The target is an SDR family NAD(P)-dependent oxidoreductase from Nocardia.

Target sequence: MPYLRAQGSGHIINVSSLLGLAAYPTTGGYSATKAAVEGLSDSLTQEVAPFGIKVTVVEPGPFGTEFNSSSAYSAPLTAYDDFREAVNASFATLPNPDPAGVGPALLKVVDADTPPSRIFFGTFPLQVVPQVYAEQVKGWQEWAELSAAAEGRPGVTAPPGACGAGRPST

Starting binder sequence: MSYQLILYREKNPKARVIINASEEELEFLYEALKKYLEKNGILIKEHEIDGVKFIKANSEDGLVIQFPKNKTPEEALKIYKEVFLQ

All structures and binding effects described here are predicted by computer, not measured in a laboratory.

What does E74Y do in the binder's second helix, where E74 rests against the target's Y3? Predicted affinity is about the same. The tyrosine only grazes Y3, so its ring seems to add little, and the starting design remains the parent, the design on which each trial builds.

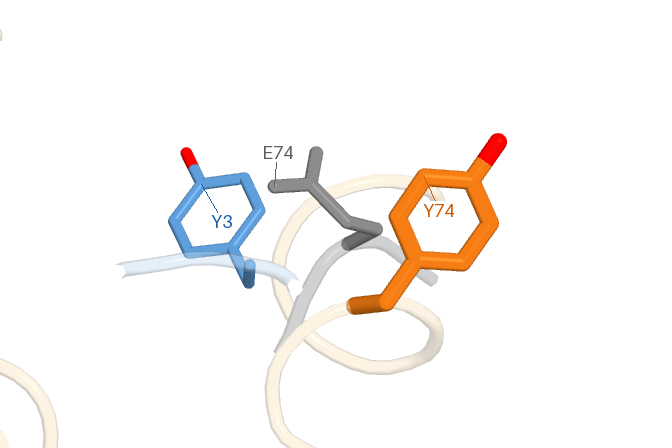
E74Y beside target Y3, with the old side chain gray, the new one orange and target residues blue. In every panel, a dashed line is a polar contact in that particular model; a bond that most other predictions lack is treated as absent in the text.

What happens with I19G, in the binder's second strand, where I19 lies against target I13? The design is predicted to bind worse, and the mutation is dropped. Glycine makes a backbone hydrogen bond to I13, but binder R16 loses its backbone bond to target H11, and binder V17 leaves H11 and V110. Removing the side chain probably costs hydrophobic contact and loosens the strand.

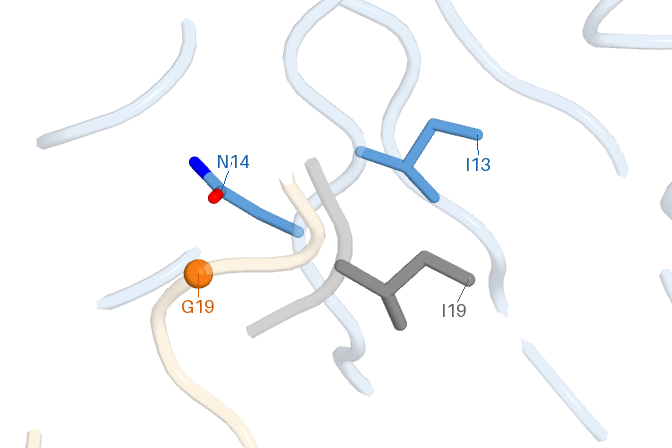
I19G near target I13 and N14, with the old binder laid onto the new pose.

How does A21F fare further along that strand, where A21 touches target V15? Predicted affinity decreases sharply, so alanine stays. The phenylalanine still meets V15, and binder I19 and L33 gain contact with target L106. Those contacts do not explain the drop, though the ring may be too bulky for this spot.

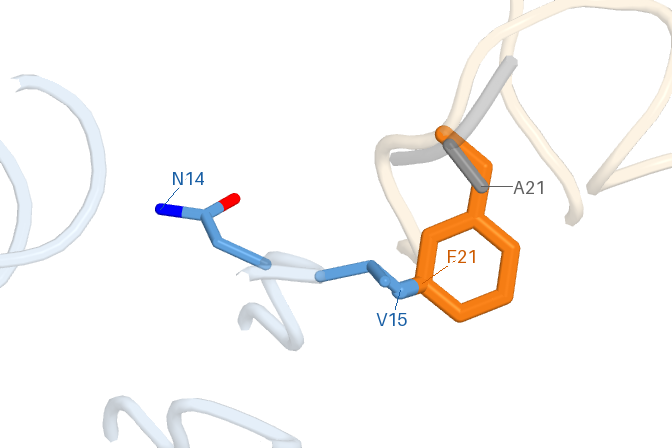
A21F with target N14 and V15.

What about L33E in the first helix, where the binder's leucine sits against target G103 and L107? This variant is far less likely to bind, by the model, and is set aside. Glutamate hardly reaches either residue, while binder L7 and L29 lose target V110 and F67. A charge is probably costly on this nonpolar surface.

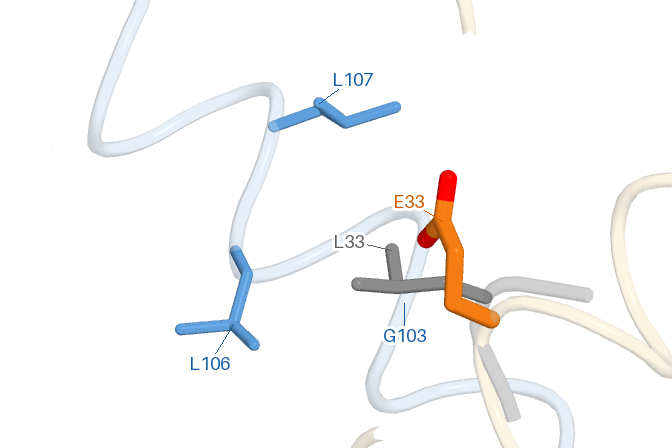
L33E with target G103, L106 and L107.

Does E74D, which shortens the binder side chain lying against target Y3, make a difference? Predicted binding is essentially unchanged, and the parent stands. Aspartate, like tyrosine, only brushes Y3, suggesting that the glutamate's contact contributes little.

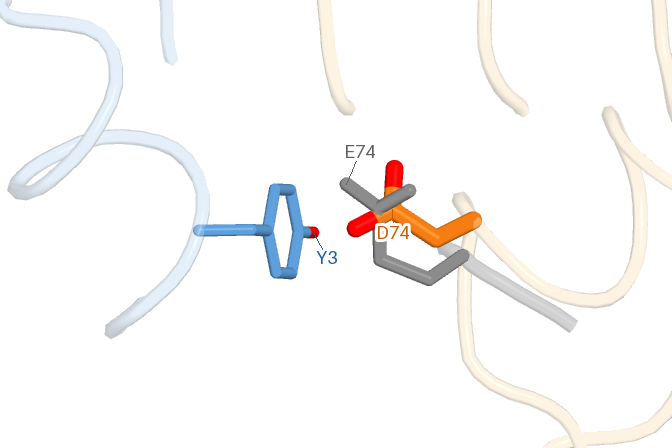
E74D beside target Y3.

What follows from R16L, in the loop before the binder's second strand? R16 leans on target Y3, hydrogen bonds to Q7 and pairs its backbone with H11. The mutant is predicted to bind more tightly and becomes the parent. Leucine gives up the Q7 bond but keeps the backbone pairing and touches both Y3 and L4. A few neighboring contacts go, while binder K14 gains a backbone bond to target G10. A compact nonpolar side chain likely suits this face of the target's helix better than a long, charged one.

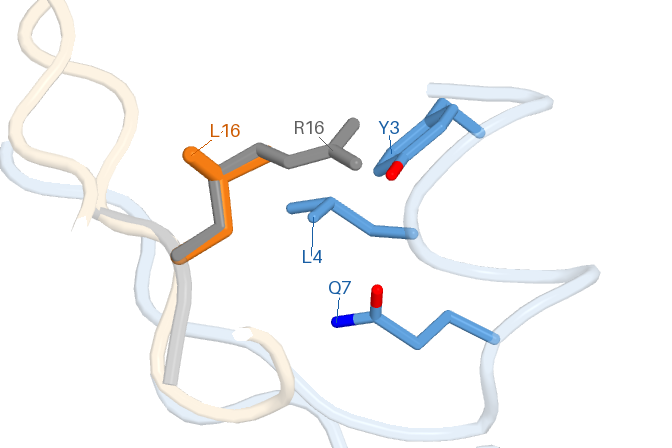
R16L with target Y3, L4 and Q7.

What does A15K do in the same loop, where the binder's alanine just skims target Q7? Predicted affinity holds level, and the mutation is not kept. Lysine hydrogen bonds to the backbone of target V110, perhaps gaining no more than it pays to shed water and hold still.

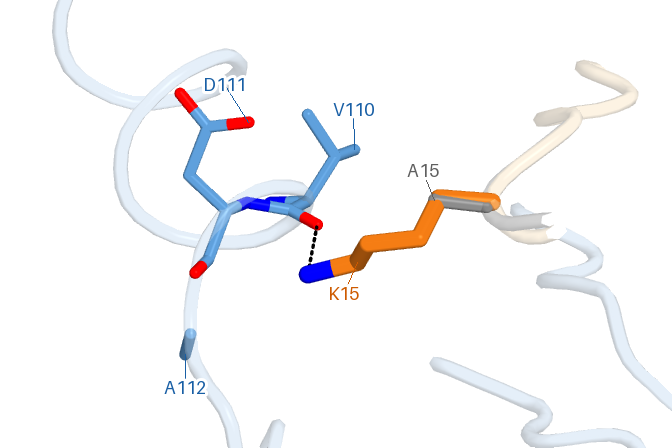
A15K with target V110, D111 and A112.

How does the binder respond to G62K, at a loop position with no lasting target contact? It is predicted to bind about as well as the parent, which is retained. Lysine lies along target L107 and forms a salt bridge with D111. Exposed salt bridges often yield little because water competes for both charges, which may apply here.

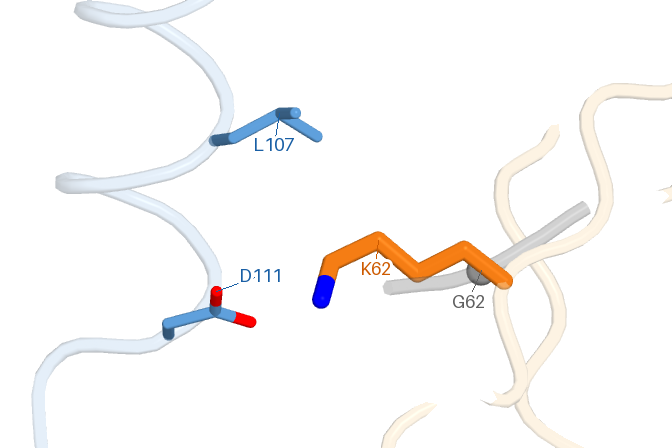
G62K with target L107 and D111.

What is the effect of I18P in the second strand, where binder I18 touches target L4 and pairs its backbone with H11 and I13? The design is predicted to bind more weakly, so isoleucine stays. Proline contacts target M1 and L4 and keeps the I13 bond, but the H11 bond disappears, as does the one between binder K14 and target G10. Proline has no backbone NH to donate, which probably disrupts the strand pairing.

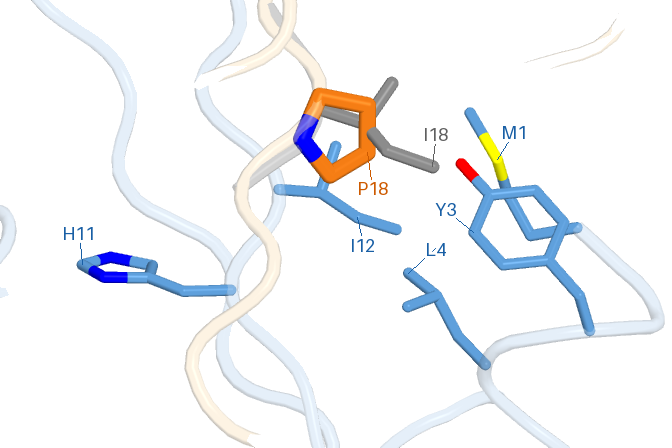
I18P with target M1, Y3, L4, H11 and I12.

What comes of L77E in the second helix, where binder L77 leans on target Y3? The model predicts no real change in binding, and the parent stands. Glutamate all but loses Y3, and contacts elsewhere are both gained and lost. This leucine appears less important than binder L33, where the same substitution was tried.

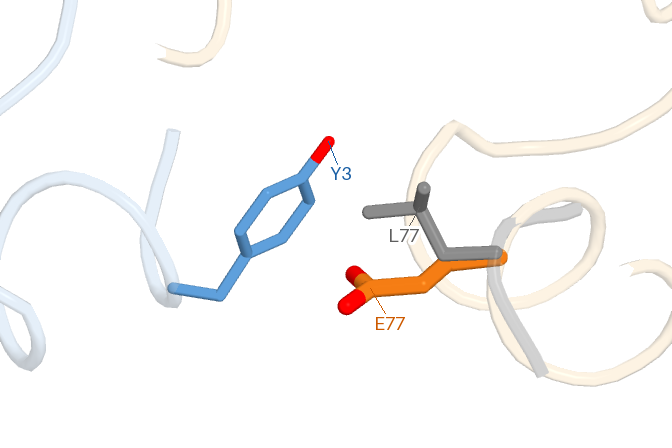
L77E beside target Y3.

How does I19F compare with the binder's isoleucine against target I13? Predicted affinity is similar, and the mutation is not carried forward. Phenylalanine keeps I13 and also reaches target L106. Taken with the glycine trial, this suggests that the position needs a hydrophobic side chain but gains little from extra size.

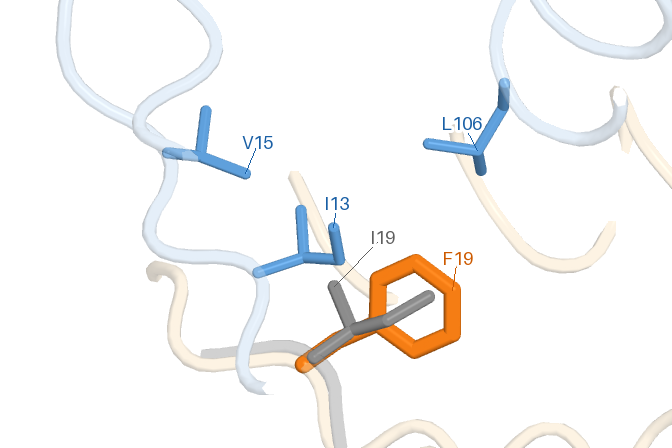
I19F with target I13, V15 and L106.

Does E24A matter in the first helix, where binder E24 makes only glancing contact with target S70? Predicted binding stays much the same, as does the parent. Alanine has an equally faint contact with target E66, so the position probably lies at the margin of the interface.

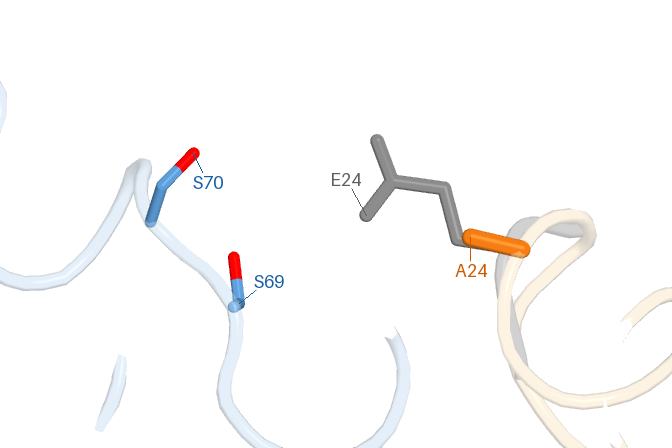
E24A near target S69 and S70.

What happens with N20D in the second strand? Binder N20 pairs its backbone with target I13 and V15 and also hydrogen bonds to N14. The variant is about as likely to bind as the parent, by the model, and is not adopted. Aspartate loses the N14 bond but preserves the backbone pairing, which seems to be the part that counts.

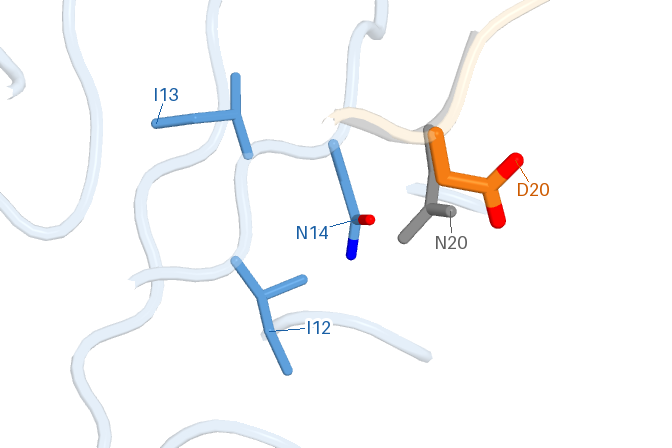
N20D with target I12, I13 and N14.

What does F28W do in the first helix, where binder F28 nestles against target F67, P99 and V102? Predicted affinity hardly moves, so the parent is unchanged. Tryptophan keeps P99 and V102 and trades F67 for F63 and T65, while binder E25 and L29 also lose F67. The larger ring appears to rearrange contacts without a net gain.

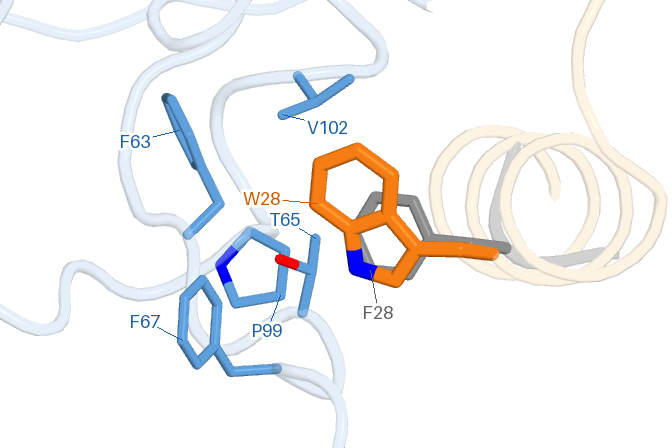
F28W with target F63, T65, F67, P99 and V102.

And F28I, replacing that same ring against target F67, P99 and V102? Predicted affinity increases, making R16L/F28I the parent. Isoleucine gives up those contacts and only brushes target N96, while binder L29 gains target L106 and some contacts elsewhere vanish. The contacts do not clearly explain the result. Possibly a side chain smaller than either ring lets the helix settle more comfortably.

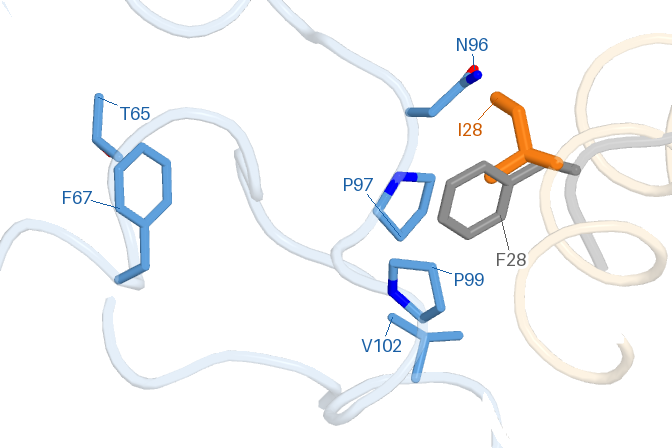
F28I with target T65, F67, N96, P97, P99 and V102.

How does A15K fare in this parent, where binder A15 has no consistent target contact? It is predicted to bind worse and is discarded. Lysine hydrogen bonds to the backbone of target V110 and A112, which does not account for the decline. A mutation that is neutral in one parent need not be neutral in another.

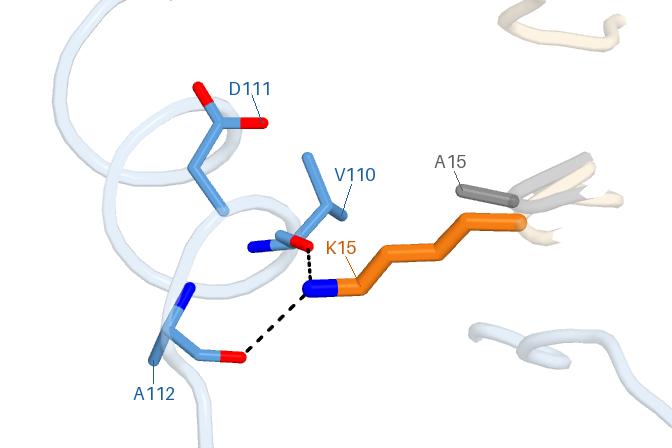
A15K in the R16L/F28I parent, with target V110, D111 and A112.

What does E74F do to the binder position resting on target Y3? Predicted affinity decreases, and glutamate stays. Phenylalanine keeps the Y3 contact, and binder P13 gains a backbone hydrogen bond to target Q7, so the contacts offer no explanation. Tyrosine was neutral in a different parent, so aromatic rings as a class cannot be blamed.

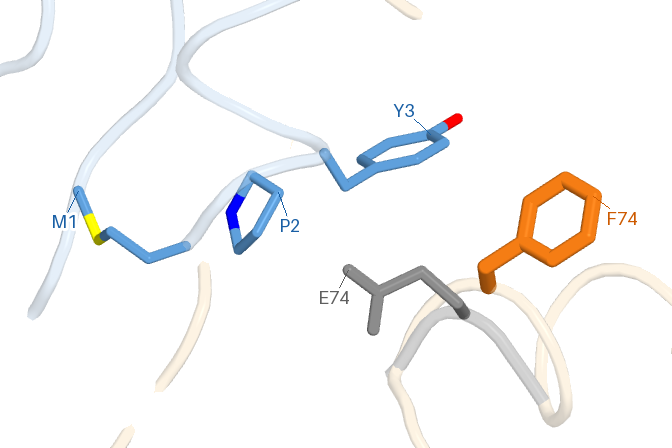
E74F with target M1, P2 and Y3.

The best design overall is R16L/F28I, which is predicted to bind far better than the starting binder.

Final binder sequence: MSYQLILYREKNPKALVIINASEEELEILYEALKKYLEKNGILIKEHEIDGVKFIKANSEDGLVIQFPKNKTPEEALKIYKEVFLQ

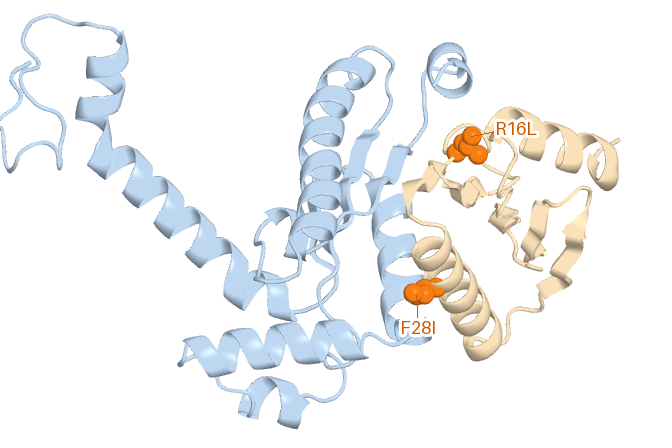
The final complex, with the target pale blue, the binder pale orange and side chains that differ from the start as orange spheres.

For this target, the predictions favor a binder strand that pairs with the target's strand from H11 to V15, through the backbones of binder L16, I18 and N20. Along it, they favor leucine at binder position 16 against target Y3 and L4, a sizable hydrophobic residue at 19 against I13, and a small one at 21 beside V15. They disfavor proline at 18, glycine at 19 and phenylalanine at 21.

On the binder's first helix, the predictions favor a nonpolar face, with L29, L33 and Y36 covering the target's helix from V102 to L107. Glutamate at 33 is strongly disfavored, and isoleucine is preferred to an aromatic ring at 28. Salt bridges from binder R9 to target D111 and binder E25 to target K34 persist in the final design, though their worth is untested. Adding lysine at binder position 15 or 62 brings no predicted gain, and both lysine at 15 and phenylalanine at 74 are best avoided in the final design.